The target was an FHA domain-containing protein from Solirubrobacter, possibly a single domain of the full protein, and the binder was an antibody Fv. The site spanned several strands, their neighbouring loops and a C-terminal helical stretch, mixing acidic side chains with nonpolar ones.

Target sequence: MRLSPRTTRHAVVDGAPAAGRYLEADDTLVPVMGTVTRLGRSLSADIEIDEPSVSRRHALIVRQDGQTYLLDDGSRNGTWHNGIRVDRAVLSDGDTIDLGTARLSYVEVVETETEDLRLIAA

Starting Fv: VH: QVQLVQSGAEVKKPGSSVKVSCKASGGSFRNSAISWVRQAPGQGLEWMGGILPNDGLTNYAQKFQGRVTITADESTSTAYMELSSLRSEDTAVYYCARIAYSSRSLSFWGQGTLVTVSS VL: DIVMTQSPDSLAVSLGERATINCKSSQSLFYSYTGRNRLAWYQQKPGQPPKLLIYWASNRESGVPDRFSGSGSGTDFTLTISSLQAEDVAVYYCQQRYSGRLTFGQGTKVEIK

This is the structural model for those sequences.
Amino acid sequence: MRLSPRTTRHAVVDGAPAAGRYLEADDTLVPVMGTVTRLGRSLSADIEIDEPSVSRRHALIVRQDGQTYLLDDGSRNGTWHNGIRVDRAVLSDGDTIDLGTARLSYVEVVETETEDLRLIAA
Amino acid sequence: QVQLVQSGAEVKKPGSSVKVSCKASGGSFRNSAISWVRQAPGQGLEWMGGILPNDGLTNYAQKFQGRVTITADESTSTAYMELSSLRSEDTAVYYCARIAYSSRSLSFWGQGTLVTVSS
Amino acid sequence: DIVMTQSPDSLAVSLGERATINCKSSQSLFYSYTGRNRLAWYQQKPGQPPKLLIYWASNRESGVPDRFSGSGSGTDFTLTISSLQAEDVAVYYCQQRYSGRLTFGQGTKVEIK
């Protein structure tokens, strides 16, 4: 499964991540940036997901009032948060997101752990 | 999907060196660390060290400091672990493994490479 | 380096019964900035590489059955298999990632009966 960021602000992370919010597929990290991040098979998505089971407009990641939300965007096969089908869920570090058969993980890196991540990575 | 494929089994003489390769496919080779973990017959897992391919940053277990060298070749998406001055107690299966950032743990493992050190 | 000590070294449990494995670390693995314990559990079946089961002491990796659970905090951690199945025969390892030098426990062998 491949994540294809459609803008430079969502470009694949190169090396250990800085503080921020990310989606992870396999060992690829893609930043979650801006108020709304659109996930789907459509070329109009902010992050394109190359999986037949993923709807063209599948899900949204929305940042509001210091929280990050996962929203279903009318998907055919559902949006799942930690194994539970949802219309809406609050995302926390390490959470699993399933869009059809595509499995993603949500990652939050805090500033205090950025040096630790470089040391653990080595 | 992340896959780690290691080089084949080796038979080595005491005092020599061995270099095991670990080819990564799927995901971003430069993004996350590759660790090396060994297991002697009937024994537990022993972390040897790791490398962050992006900048070549290495960290070694104290036991192996001075005998192990871990490197990465970005052009081939391959990491290497070289262990020198081999002894019979270095007979083990050597694994490469990669972290997933969501777990901050070793989520992806190679198939293992048996290195036998005998006279 | 942080020393990880498991108990028992081996454990025989009847099918469908509960298996409990303990792991103690020589120092706290609690990372206050994230509120996480930096402790993982791995399963290794004969002839196979290890497989991640539990991360952050209690978070189940995807695809790991519900019968596996992790608990504990600080220096004391437990892996529980609520209803042992035949395919759970393996050696189980705890592993800390609190420091940049990872260390494993010595392993606990789980057998049927």

Binder residues carry H: for the heavy chain or L: for the light chain and are numbered sequentially along each, rather than by an antibody scheme. Residues without a prefix belong to the target. All structures and outcomes here were computed by structure prediction, and none was measured.

At the start, CDR-H3 reached the target's strands around E24 and V107, CDR-H1 met the loops bearing D14 and D27, and CDR-H2 lay against the end of the helix. The light chain faced D93, G94 and the helix from T112 to I120. Each mutant was made from the current lead and compared with it.

## Mutant 1: H:I99F + L:R97V

H:I99, in CDR-H3, had no consistent contact with the target, while L:R97, in CDR-L3, rested against I120. The mutant ranked better and became the current lead.

H:F99 packed against L117 and I120, whereas L:V97 only grazed I120. The ring probably covered nonpolar helix surface beyond the reach of isoleucine, and removing a charge beside I120 may also have helped. The two edits were not tested separately.

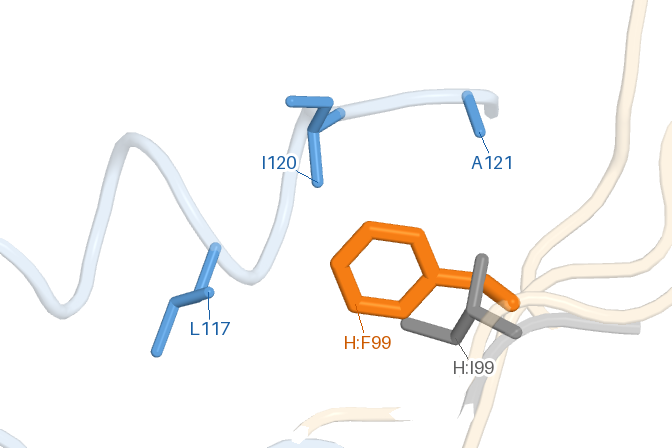
H:I99F beside target L117, I120 and A121, with the old side chain in gray, the new one in orange and target residues in blue. Dashes in these pictures mark polar contacts in a single prediction; only those that persist from model to model count as bonds in the text.

## Mutant 2: H:R104N + L:S62Y

In CDR-H3, H:R104 formed salt bridges with D93 and E113, hydrogen-bonded to the E108 backbone and lay against L117. L:S62, in CDR-L2, brushed T96 and R103. This pair ranked far worse.

No reliable pose emerged. Asparagine is short and neutral, so losing the arginine's links to the acidic residues was a plausible cause, though the added tyrosine could have contributed.

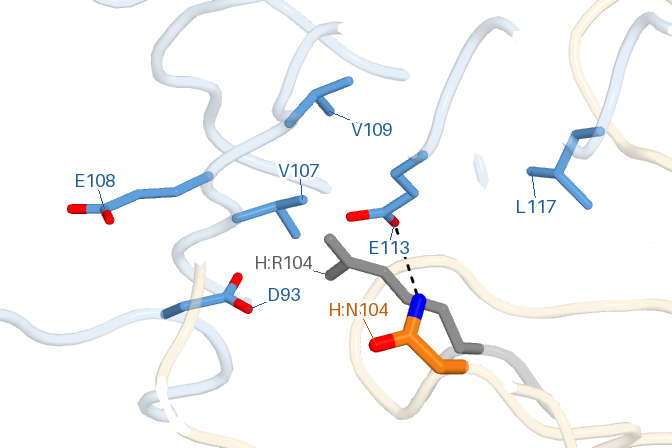
H:R104N with target D93, E108, E113 and L117.

## Mutant 3: L:R36K + L:W56F

L:R36, in CDR-L1, hydrogen-bonded to the D93 backbone, and L:W56, in CDR-L2, covered D93 and G94. Together the edits ranked better, and both were carried forward.

L:K36 kept the backbone bond, and L:F56 still packed on D93, though no longer on G94. Slimmer residues with similar chemistry may have fitted this loop more easily, but the contacts did not explain the gain.

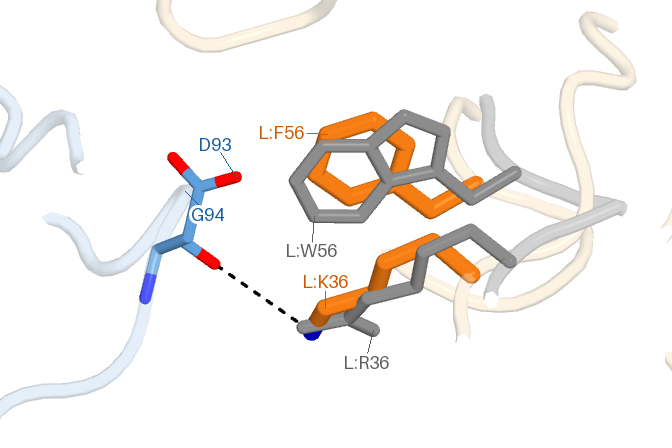
L:R36K + L:W56F with target D93 and G94.

## Mutant 4: H:F99Q + L:Y33S

H:F99 lay against I120 and A121 in the current lead, and L:Y33, in CDR-L1, against T112. The result ranked far worse.

H:Q99 left the helix and only skimmed D27, while L:S33 touched V110 and hydrogen-bonded to T112. Heavy-chain contacts shifted elsewhere too. Replacing a ring with a polar amide at a nonpolar patch seemed the likelier problem, although that edit was not isolated.

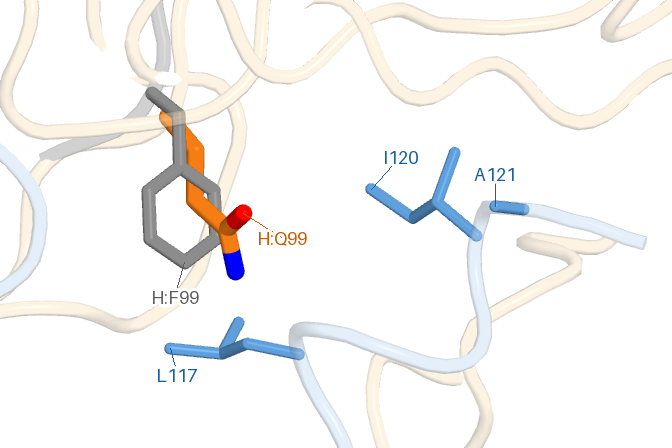
H:F99Q with target L117, I120 and A121.

## Mutant 5: L:T34K

L:T34, in CDR-L1, made only glancing contact with V110 and E113. With lysine there, the design ranked far worse.

The prediction gave no dependable pose, so contacts could not show why. A positive charge near E113 might have seemed attractive, but the position may have had too little room for a long side chain.

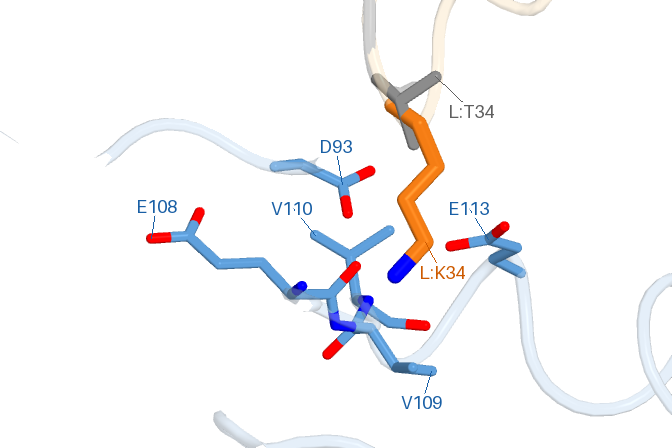
L:T34K, laid onto the earlier design's pose, with target D93, V110 and E113.

## Mutant 6: H:Y101L + L:T34H

H:Y101, in CDR-H3, nestled among P17, L29, V107 and L117, with its backbone hydrogen-bonded to E24. L:T34 sat lightly by V110 and E113. The combination ranked far worse.

H:L101 retained L29, V107 and L117 but lost P17 and the E24 bond. L:H34 gained packing on D93 and V110 and a bond to the E108 backbone, while several heavy-chain contacts with D26 and D27 disappeared. Leucine may have underfilled its pocket, or the larger histidine may have nudged the Fv out of position.

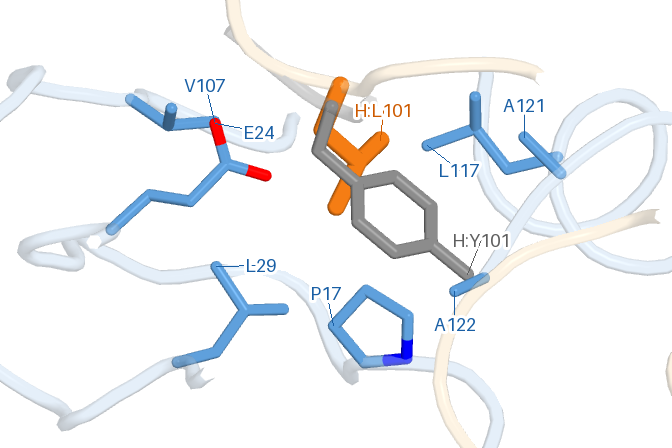
H:Y101L with target P17, E24, L29, V107 and L117.

## Mutant 7: L:Y33G

This edit removed the CDR-L1 ring that rested on T112. The ranking was essentially unchanged, and the current lead stayed.

L:G33 hardly reached V110 or T112, but L:Y31 picked up a bond to the T112 backbone and L:T34 settled against V110. The ring apparently contributed little that its neighbours could not replace.

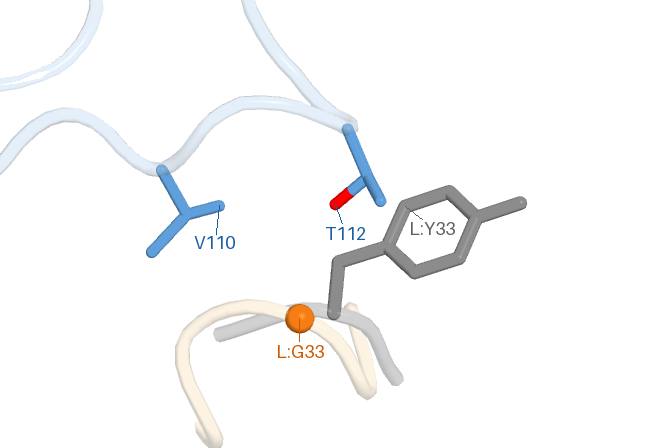
L:Y33G with target V110 and T112.

## Mutant 8: H:I51P + H:Y101F

H:I51, in CDR-H2, was only just in contact with A121 and A122, and H:Y101 occupied the pocket formed by P17, L29, V107 and L117. The double mutant ranked far worse.

H:F101 kept most of its packing and the E24 backbone bond, but exchanged L117 for A121. H:P51 met L119 and I120, while H:N54 lost G15 and H:L57 lost R118. Proline restricts the backbone and may have distorted CDR-H2, though a cost from the missing tyrosine hydroxyl could not be excluded.

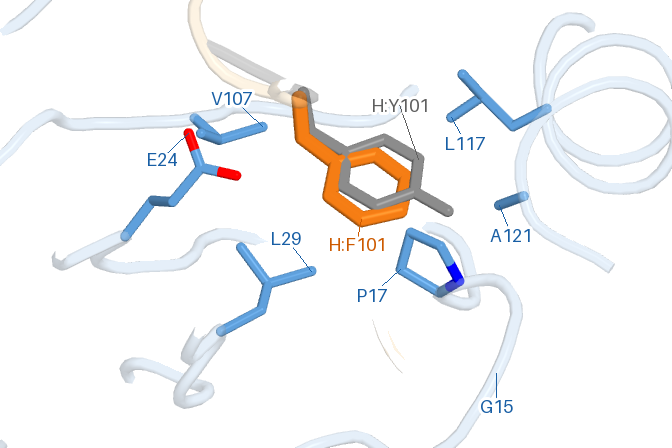
H:Y101F with target P17, E24, L29, V107, L117 and A121.

## Mutant 9: H:S102R

H:S102, in CDR-H3, hydrogen-bonded to E24 through both its backbone and its hydroxyl. The arginine version ranked worse.

H:R102 kept the backbone bond and lay against S105, but lost the side-chain bond and formed no salt bridge in return. E24 was probably so close that a short hydroxyl suited it better than a long, charged side chain.

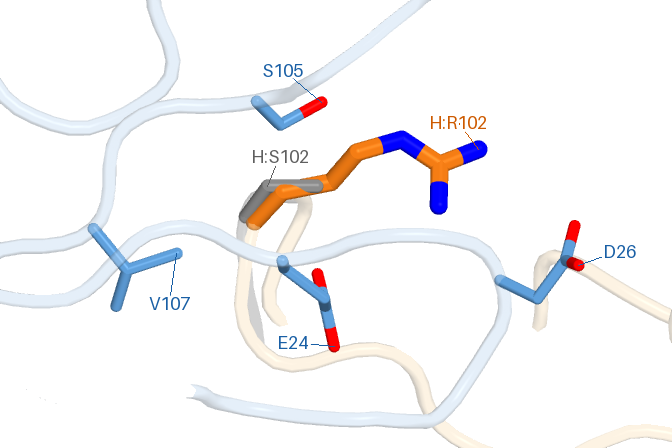
H:S102R with target E24, D26, S105 and V107.

## Mutant 10: H:I51L + H:Y101A

H:I51 lay at the fringe of A121 and A122, while H:Y101 joined P17, L29 and V107 to L117 on the helix. These edits ranked far worse.

The complex could not be placed with confidence. Alanine would leave the tyrosine's pocket largely empty, which seemed a likelier cause than the conservative change at H:I51, although the pair could not settle that.

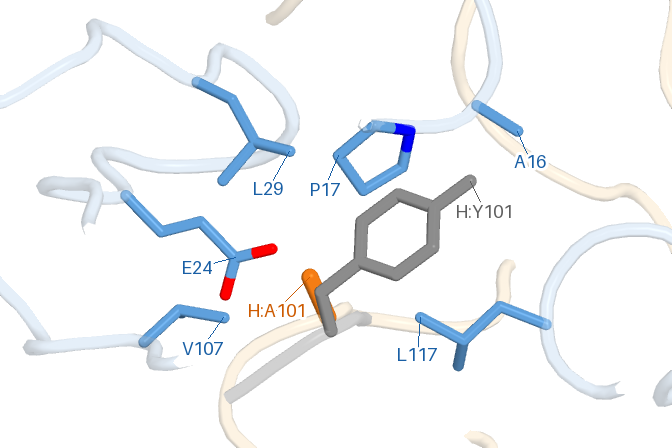
H:Y101A, laid onto the earlier design's pose, with target P17, E24, L29, V107 and L117.

## Mutant 11: H:R104Q

Glutamine alone replaced the arginine that linked D93, E113 and the E108 backbone and leaned on L117. It ranked far worse.

H:Q104 still touched L117 and hydrogen-bonded to E113, but the salt bridges and the E108 bond were gone. This single edit showed that the arginine mattered. As with asparagine, a neutral amide evidently lacked the charge and reach to hold these acidic residues together.

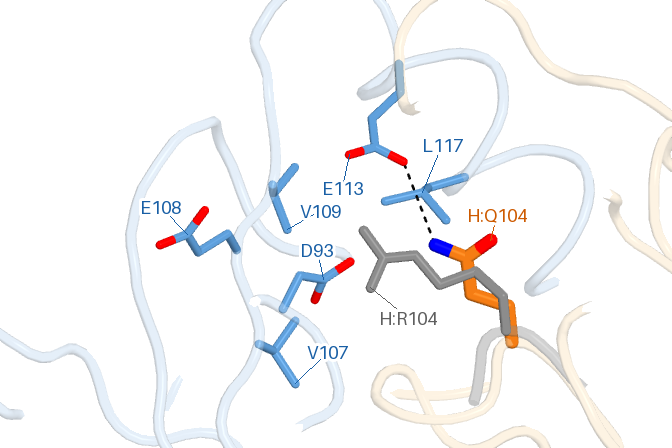
H:R104Q with target D93, E108, E113 and L117.

## Mutant 12: H:G50F + H:L52K

In CDR-H2, H:G50 grazed A122, and H:L52 made slight contact with A16, R118 and A122. The mutant ranked far worse.

H:F50 packed against I120 and A121, and H:K52 bonded to the backbone of L117 and R118. However, H:L57 lost R118, and both H:V2 and H:N31 lost D27. The added bulk may have displaced the heavy chain, or the lysine's charge may have sat poorly near R118.

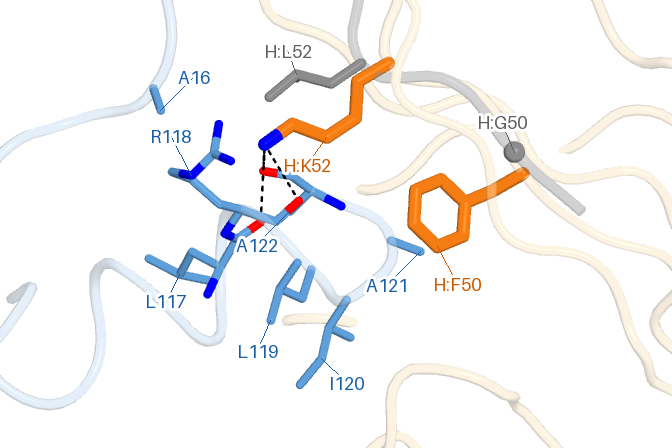
H:G50F + H:L52K with target L117, R118, I120, A121 and A122.

## Mutant 13: L:Y33I

A branched aliphatic side chain replaced the tyrosine that lay on T112. It ranked about level with the current lead and was not kept.

L:I33 packed on both V110 and T112, while H:F99 lost A121 and L:F56 lost D93. Since glycine had also made little difference, nonpolar bulk here appeared to matter little.

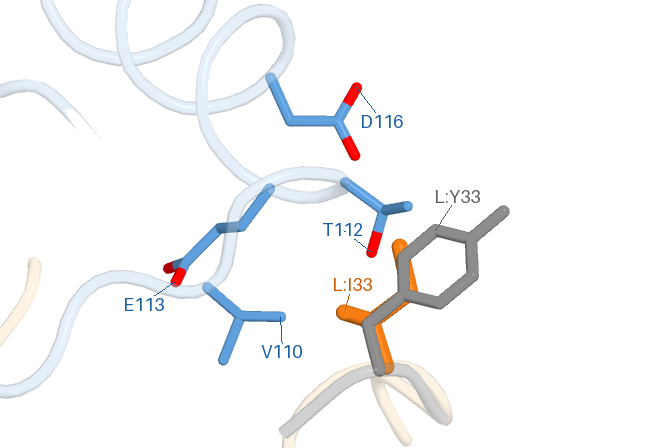
L:Y33I with target V110, T112, E113 and D116.

## Mutant 14: L:F56T

L:F56 supplied the CDR-L2 ring that packed against D93. Threonine in its place ranked worse.

L:T56 had no lasting contact with the target, and a new salt bridge from L:K36 to D93 did not make up the loss. Threonine was probably too short to cover a loop that both tryptophan and phenylalanine had reached.

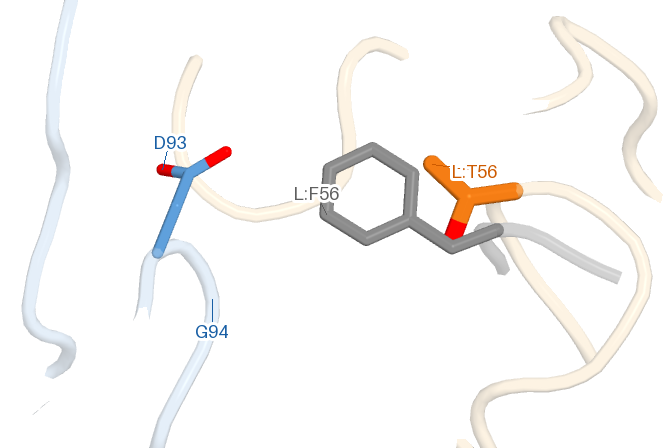
L:F56T with target D93 and G94.

## Mutant 15: L:Y33D

This edit put a short acidic side chain where tyrosine had packed on T112, at the start of the helix. The mutant ranked better and took over as the current lead.

L:D33 hydrogen-bonded to T112. Elsewhere, H:L52 gained packing on R118, A121 and A122, while H:R98 lost its salt bridge to D27. The new bond, which glycine and isoleucine side chains cannot make, may explain the gain, and a negative charge often suits the start of a helix. Serine had also bonded to T112, but H:F99Q obscured its effect.

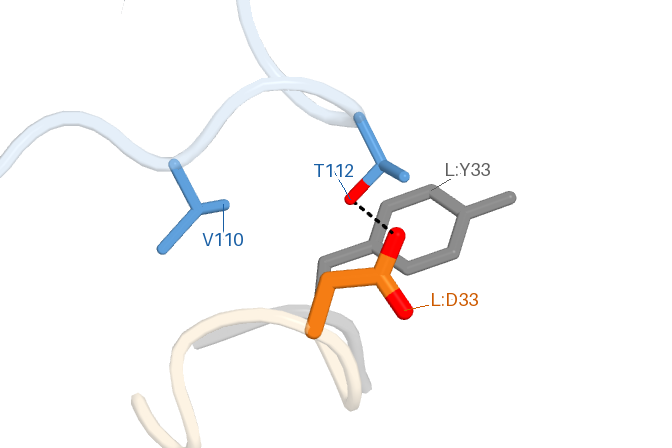
L:Y33D with target V110 and T112.

## Mutant 16: H:A33S + H:F99R

H:A33, in CDR-H1, touched A121, and H:F99 covered L117, I120 and A121. The pair ranked far worse.

The Fv adopted a different pose, with H:S33 hydrogen-bonded to E113 and H:R99 forming salt bridges to E113 and D116. Both polar residues had left the nonpolar patch. As with glutamine, losing the H:F99 ring was a likely cause, though again a second edit accompanied it.

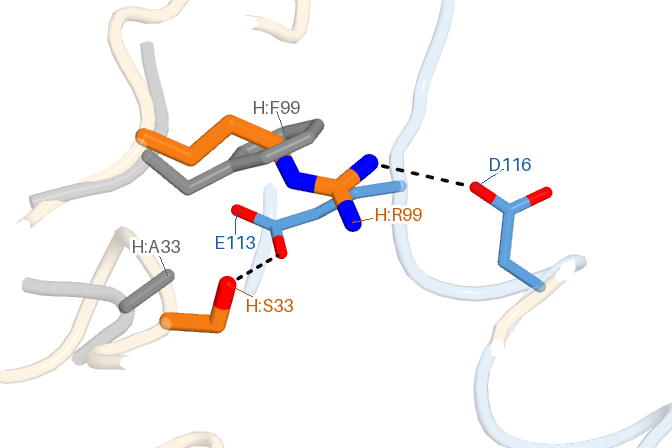
H:A33S + H:F99R, with the old binder laid onto the new pose, beside target E113 and D116.

## The final design

The best design overall was mutant 15, carrying H:I99F + L:Y33D + L:R36K + L:W56F + L:R97V. It ranked far better than the start and had a confidently predicted interface, although real binding remained untested.

Final Fv: VH: QVQLVQSGAEVKKPGSSVKVSCKASGGSFRNSAISWVRQAPGQGLEWMGGILPNDGLTNYAQKFQGRVTITADESTSTAYMELSSLRSEDTAVYYCARFAYSSRSLSFWGQGTLVTVSS VL: DIVMTQSPDSLAVSLGERATINCKSSQSLFYSDTGKNRLAWYQQKPGQPPKLLIYFASNRESGVPDRFSGSGSGTDFTLTISSLQAEDVAVYYCQQVYSGRLTFGQGTKVEIK

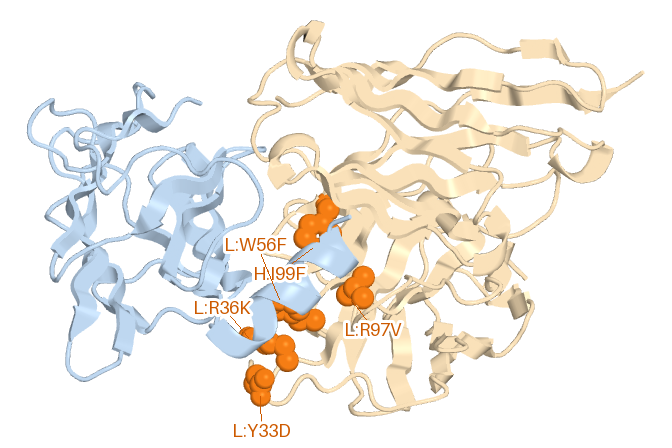
The whole final complex, with the target in pale blue, the binder in pale orange and side chains that differ from the start as orange spheres.

## What the target wanted

The predictions favored an interface centred on CDR-H3. Single edits supported arginine at H:104, spanning D93, E113 and the E108 backbone, and a small hydroxyl at H:102 for E24. They also favored phenylalanine at H:99 against L117, I120 and A121, and tyrosine at H:101 among P17, L29, V107 and L117, although the evidence for both rings came only from paired edits.

On the light chain, the predictions preferred an aromatic ring at L:56 over D93, with phenylalanine alongside L:K36 as the best combination tried. L:33 tolerated very different side chains, but did best with an aspartate bonding to T112.

The changes to avoid, on this computed evidence, were neutral amides at H:104, long basic residues at H:102 or L:34, and threonine at L:56. Polar residues at H:99, smaller ones at H:101, and proline or added bulk at the base of CDR-H2 were also suspect. Despite the site's many acidic residues, no mutant that added a positive charge ranked better, and new contacts often came at the expense of established ones.